# Side-chain swaps in a minibinder against a plasmid-related protein

The binder covers a mixed surface on its target, a plasmid-related protein. A helix and the adjoining loop offer nonpolar side chains and exposed backbone, with an aspartate nearby, while neighbouring strands present valines, a tyrosine and arginines.

The target sequence is: MTTEEYMLDRFGPLMSIADLASLLGRSPDGVRVALYSNTDVSRKLNPAMVRVGRRVYFRTLQVSQALSLDTPALQA

The starting binder, 77 residues long, is: ETLEESILDIGKIIVEQFKEGELSYKVIDNFFPMLAEKHIDMGRAEHREEPLEAFRRRIRRAFRRLRRKVLRELARQ

Structure prediction before any mutation:
């Protein structure tokens, strides 16, 4: 099972902030703060964000790709 | 934006993801129930005046209808 298949099976095609919090082991409020600050998390995940009305979702595959680059040193 | 409009927007996003080659048909059947539960959780505070069970049924039904619409549109490609 690929990481992408695992993520789609676990979260479906779109993730909520609560899903991100579960994945990252953080509180939902902590994730929200990080997303709206100038942080590494914000830079990686904002491109995955999709706004639907008042709600935000994140494209699961783009989240998977941003986090599956599990060598942050390659991005430095 | 109405609840129905936001659900239709989700359907458009899913169709676009398939057209871009981002999603696999292997897991599509699970996508809509999962999205319904998230939509219920995120929208619960905005719809407290409706009984919770009625709200849940309405959203789940809307996503079941959306699933049929999305699958039908993808089959026409």
């Amino acid at each position: 099972m690929t990481t992408e298949e695992y993520m789609l099976d676990r979260f479906g095609p779109l993730m909520s902030i609560a899903d991100l919090a579960s994945l990252l082991g953080r509180s939902p409020d902590g994730v929200r703060v990080a997303l709206y600050s100038n942080t590494d998390v914000s830079r990686k995940l904002n491109p995955a964000m999709v706004r639907v009305g008042r709600r935000v979702y994140f494209r699961t595959l783009q989240v998977s790709q941003a986090l599956s680059l599990d060598t942050p040193a390659l991005q430095a | 934006e109405t609840l129905e409009e936001s659900i239709l927007d989700i359907g458009k996003i899913i169709v676009e993801q398939f057209k871009e080659g981002e999603l696999s048909y292997k897991v599509i059947d699970n996508f809509f129930p999962m999205l319904a539960e998230k939509h219920i959780d995120m929208g619960r505070a905005e719809h407290r005046e409706e009984p919770l069970e009625a709200f849940r049924r309405r959203i789940r039904r809307a996503f079941r209808r959306l699933r049929r619409k999305v699958l039908r549109e993808l089959a026409r490609q």

Every structure and effect reported here comes from a computed prediction of how the chains meet, with nothing measured. Each design is compared with the parent sequence, meaning the best one up to that point.

## E22A

Binder Glu22 lies in a loop and only grazes target Arg59, Leu61 and Gln62. With alanine in its place, predicted affinity is essentially unchanged. Ala22 still brushes target Leu61, and the carboxylate seems to contribute little here. The parent sequence stands.

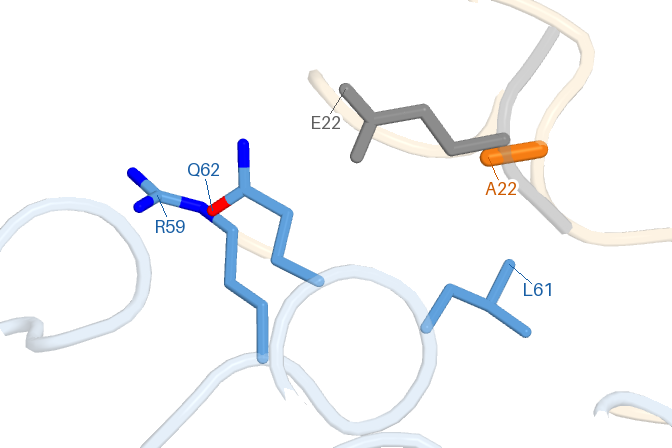
E22A beside target Arg59, Leu61 and Gln62, with the old side chain gray, the new one orange and target residues blue. Dashes in these pictures mark polar contacts in a single prediction; the text goes by what most predictions agree on, which may be fewer bonds.

## S6F, E22A and L35V

This design combines E22A with swaps at binder Ser6, which lightly touches target Val52 and Arg55, and binder Leu35, which rests on target Pro13 and Leu14. Predicted affinity decreases, and the swaps are dropped. No reliable pose emerges. Since E22A alone is neutral, added bulk at position 6 or reduced reach at 35 may be responsible.

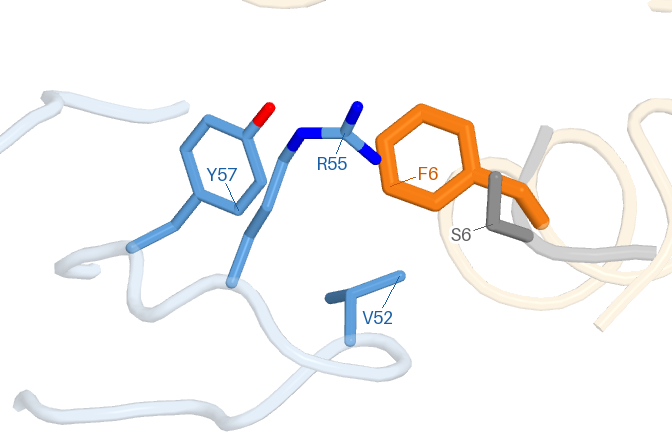
S6F with target Val52, Arg55 and Tyr57.

## K38W

Lys38, in the binder's second helix, hydrogen-bonds to the backbone of target Phe11 and Leu14 and forms a salt bridge with target Asp19. Swapping it for tryptophan decreases predicted affinity sharply. The binder cannot be placed with confidence, but a bulky, neutral indole probably cannot reproduce the ammonium group's interactions. Lysine stays.

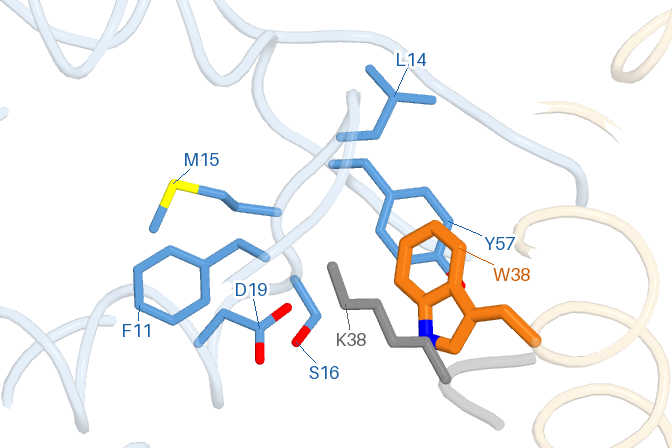
K38W among target Phe11, Leu14, Met15, Ser16, Asp19 and Tyr57.

## E1L

The binder's first residue, Glu1, lies against target Gly53 and hydrogen-bonds to its backbone. Leucine leaves predicted affinity about level and is not adopted. It keeps the packing without the hydrogen bond, and binder Glu46 loses its salt bridge to target Arg54, suggesting that neither bond is essential.

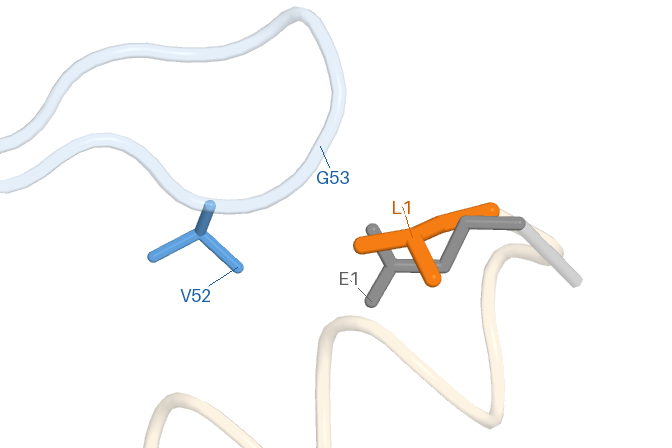
E1L next to target Val52 and Gly53.

## I13R

In the binder's first helix, Ile13 sits against target Val50. Predicted affinity decreases steeply with arginine, so isoleucine remains. The modelled arrangement is uncertain, though pushing a charge into a nonpolar contact is a plausible cost.

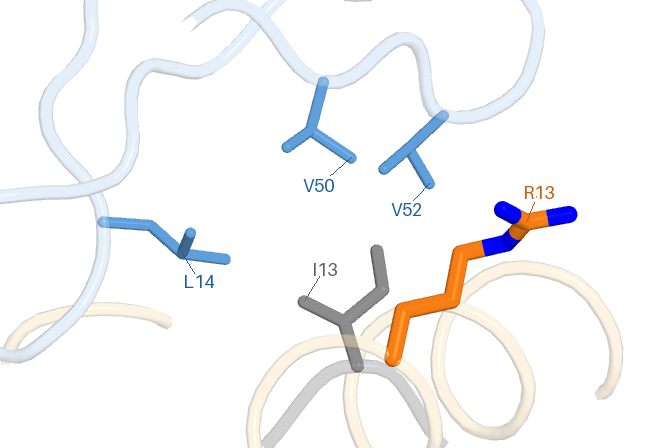
I13R laid onto the parent's pose, with target Leu14, Val50 and Val52.

## K38Y

Tyrosine replaces binder Lys38, the partner of target Asp19 and of the target backbone at Phe11 and Leu14. The result is a large decrease in predicted affinity, and the swap is discarded. There is no dependable pose to inspect. Tyrosine can donate a hydrogen bond, but its rigid, uncharged ring likely suits this site poorly.

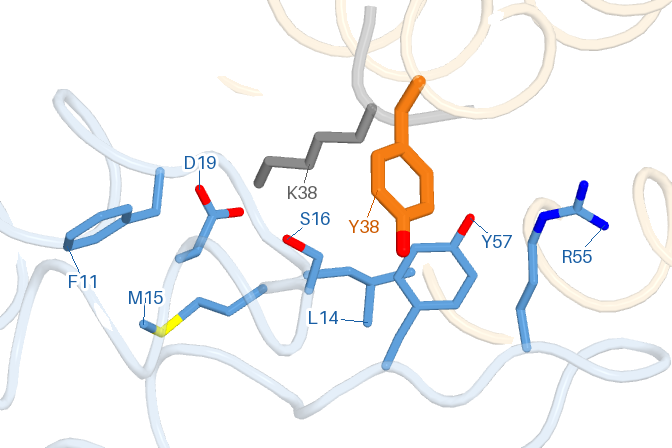
K38Y among target Phe11, Leu14, Met15, Ser16, Asp19, Arg55 and Tyr57.

## L3Q

Leu3, early in the binder's first helix, makes marginal contact with target Arg55. Predicted affinity holds steady with glutamine. The new side chain is just as peripheral, which may explain the tolerance, and the parent sequence is retained.

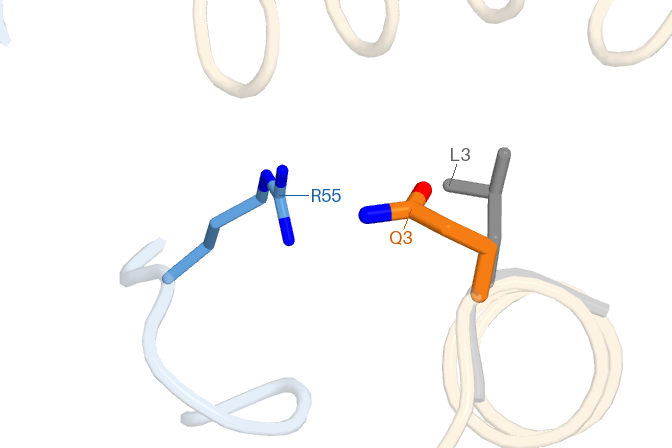
L3Q near target Arg55.

## F31A

Phe31, in the binder's second helix, presses against target Leu8, Gly12 and Pro13. Cutting it back to alanine greatly increases predicted affinity, and this design becomes the parent sequence. Ala31 touches only target Pro13, while binder Glu22 gains packing against target Leu61. The ring may have been too large to let the helix settle against the target loop, so a side chain with more contacts need not fit better.

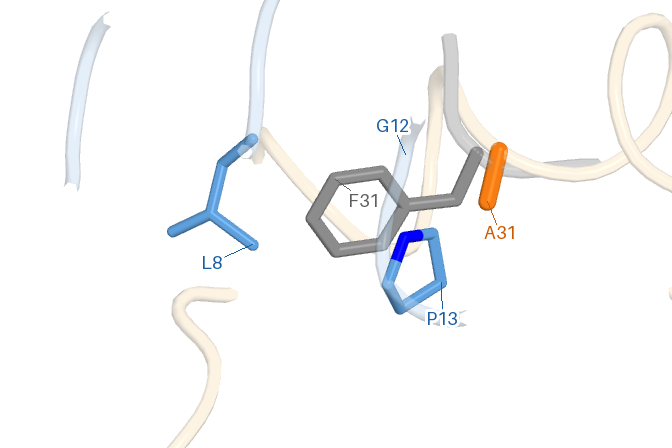
F31A facing target Leu8, Gly12 and Pro13.

## K38H

In the new parent, binder Lys38 still bonds to the backbone of target Phe11 and Leu14 and pairs with target Asp19. With histidine, predicted affinity decreases, so lysine is kept. His38 hydrogen-bonds to target Asp19 and leans on target Ser16 and Tyr57, and binder His39 also gains packing on that tyrosine. The salt bridge and backbone bonds disappear, however, probably because histidine is shorter and mostly neutral.

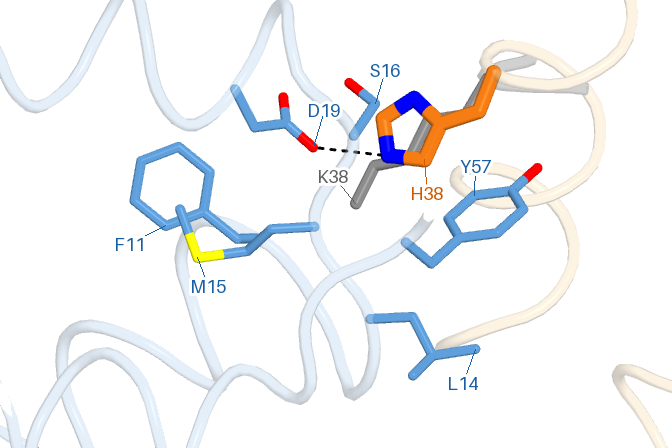
K38H with target Phe11, Leu14, Met15, Ser16, Asp19 and Tyr57.

## I14V, K38R and M42Q

Three binder residues change together: Ile14, which contacts target Pro13; Lys38, at its polar site; and Met42, which lies across target Arg55 and Tyr57. Predicted affinity decreases markedly, and none of the swaps is kept.

Binder Arg38 preserves lysine's backbone bonds and salt bridge. Binder Val14, however, scarcely reaches target Pro13, binder Gln42 loses target Tyr57, and binder Gln17 parts from target Arg59. Looser packing could explain the loss, but no single swap can be blamed.

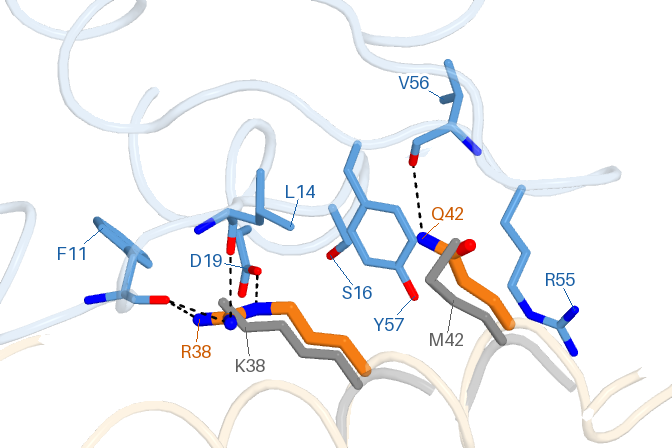
K38R and M42Q with target Phe11, Leu14, Ser16, Asp19, Arg55, Val56 and Tyr57.

## E1Q, I14L and D29E

Before these swaps, binder Glu1 bonds to target Gly53, binder Ile14 rests on target Pro13, and binder Asp29 has no lasting target contact. Together they increase predicted affinity, and all three enter the parent sequence.

Binder Gln1 keeps the backbone hydrogen bond and Glu29 stays off the interface. The binder's new Leu14 reaches both Pro13 and Leu14 of the target, although binder Glu22 loses its packing on target Leu61. Broader nonpolar contact at position 14 is a reasonable explanation, but that swap is not tested alone.

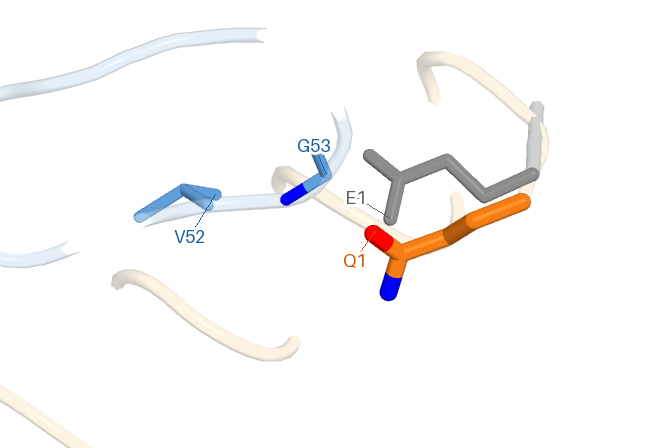
E1Q beside target Val52 and Gly53.

## E22A in the current parent

Binder Glu22 now skims target Leu61 and Gln62. Alanine again makes no appreciable difference to predicted affinity and is left out. It grazes target Leu61, against which binder Leu23 now packs, perhaps offsetting any small loss.

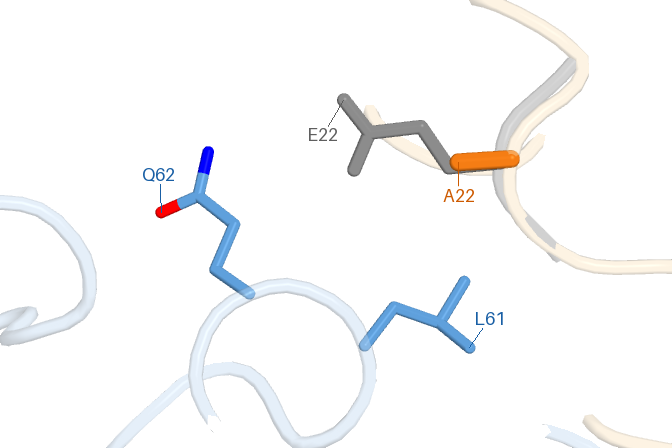
E22A near target Leu61 and Gln62.

## M42E

Met42, in the binder's second helix, covers target Arg55 and Tyr57. Predicted affinity stays about the same with glutamate, and methionine remains. Glu42 contacts target Ser16 and Arg55, making a backbone hydrogen bond with the latter, while binder Ile10 loses target Tyr57. These changes may cancel.

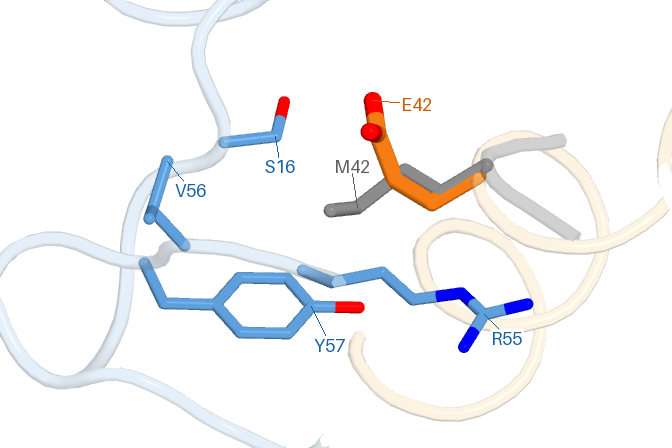
M42E with target Ser16, Arg55, Val56 and Tyr57.

## M42Q

Glutamine alone now replaces binder Met42 over target Arg55 and Tyr57. No clear shift in predicted affinity follows, so the parent stands. Gln42 keeps both contacts and hydrogen-bonds to the tyrosine. This suggests that M42Q does not by itself explain the earlier loss alongside I14V and K38R, although the parent sequences differ.

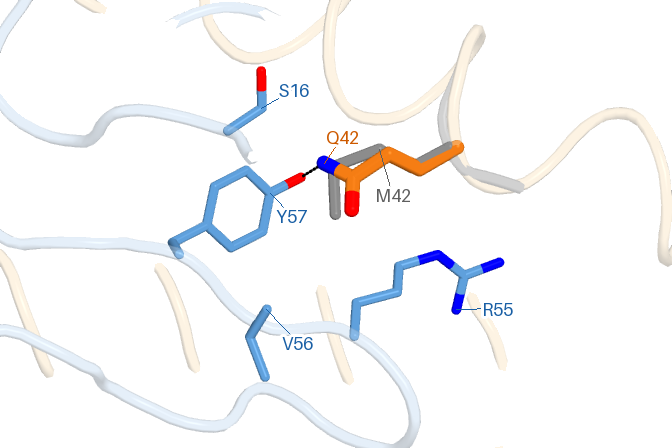
M42Q with target Ser16, Arg55, Val56 and Tyr57.

## I10V

From the first helix, binder Ile10 meets target Val52 and Tyr57. Shortening it to valine has little effect on predicted affinity, and isoleucine is retained. Val10 keeps only the contact with target Val52, implying that its reach to the tyrosine is dispensable.

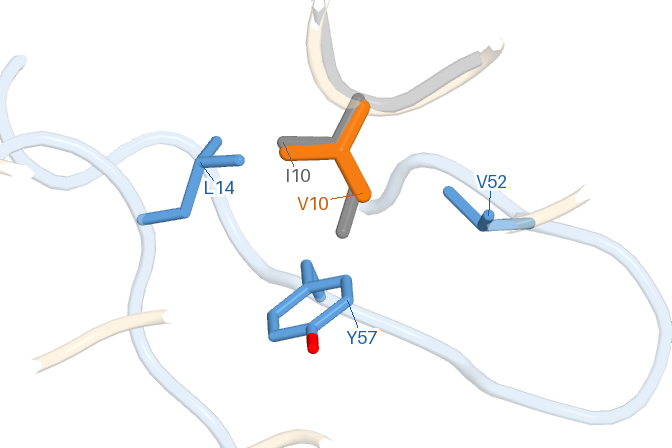
I10V near target Leu14, Val52 and Tyr57.

## G43T

Gly43, in the binder's second helix, hardly touches target Arg55. Predicted affinity increases with threonine, which is carried forward. Thr43 packs against that arginine, and binder Met42 gains a backbone hydrogen bond to it. Binder Lys38 also meets target Ser16, and binder Glu22 forms a salt bridge with target Arg59. Filling the space beside the arginine may seat the whole binder more closely.

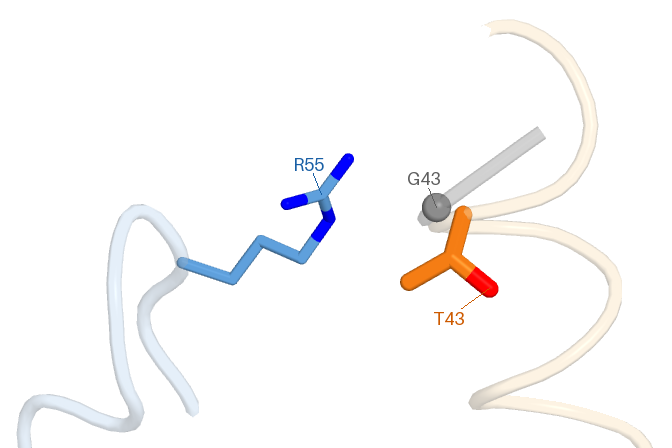
G43T beside target Arg55.

## L23E

Leu23, in the loop between the binder's first two helices, rests on target Pro13. Glutamate brings a large decrease in predicted affinity and is rejected. Glu23 finds no stable partner, and binder Glu22, Met34 and Lys38 lose their respective interactions with target Arg59, Arg10 and Ser16. A charge likely cannot replace this nonpolar support, whose removal seems to loosen the wider interface.

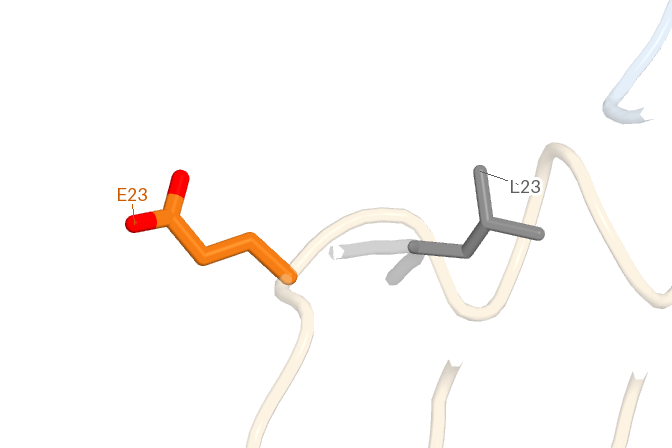
L23E with the parent laid onto the new pose.

## The resulting binder and the target's preferences

The best design overall carries E1Q, I14L, D29E, F31A and G43T. Its predicted affinity is far above that of the start, and its interface is modelled with confidence.

Its sequence is: QTLEESILDIGKILVEQFKEGELSYKVIENAFPMLAEKHIDMTRAEHREEPLEAFRRRIRRAFRRLRRKVLRELARQ

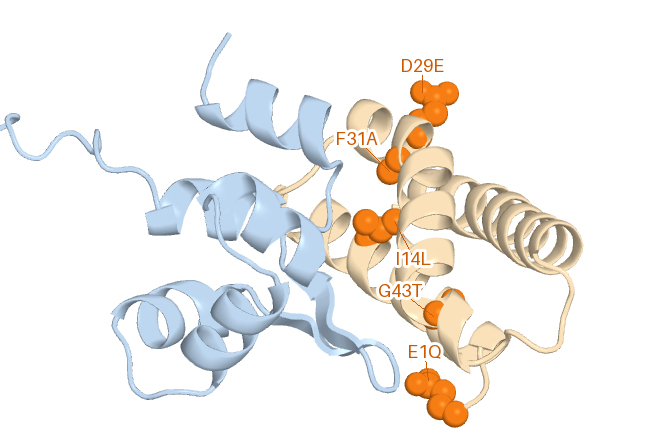
The final complex, with the target pale blue, the binder pale orange and side chains that differ from the start as orange spheres.

The predictions favor lysine at binder position 38, where a flexible, positive side chain joins the target's backbone at Phe11 and Leu14 to its Asp19. Around this anchor they favor aliphatic residues: binder Ile13 against target Val50, and binder leucines 14, 23 and 35 over target Pro13 and Leu14. Size preferences are local, with alanine preferred to phenylalanine at binder position 31 and threonine to glycine at 43, beside target Arg55.

Binder positions 1, 3, 10, 22 and 42 tolerate the single swaps tried. The predictions argue against aromatic side chains at 38, a bulky ring at 31, and charged replacements such as arginine at 13 or glutamate at 23.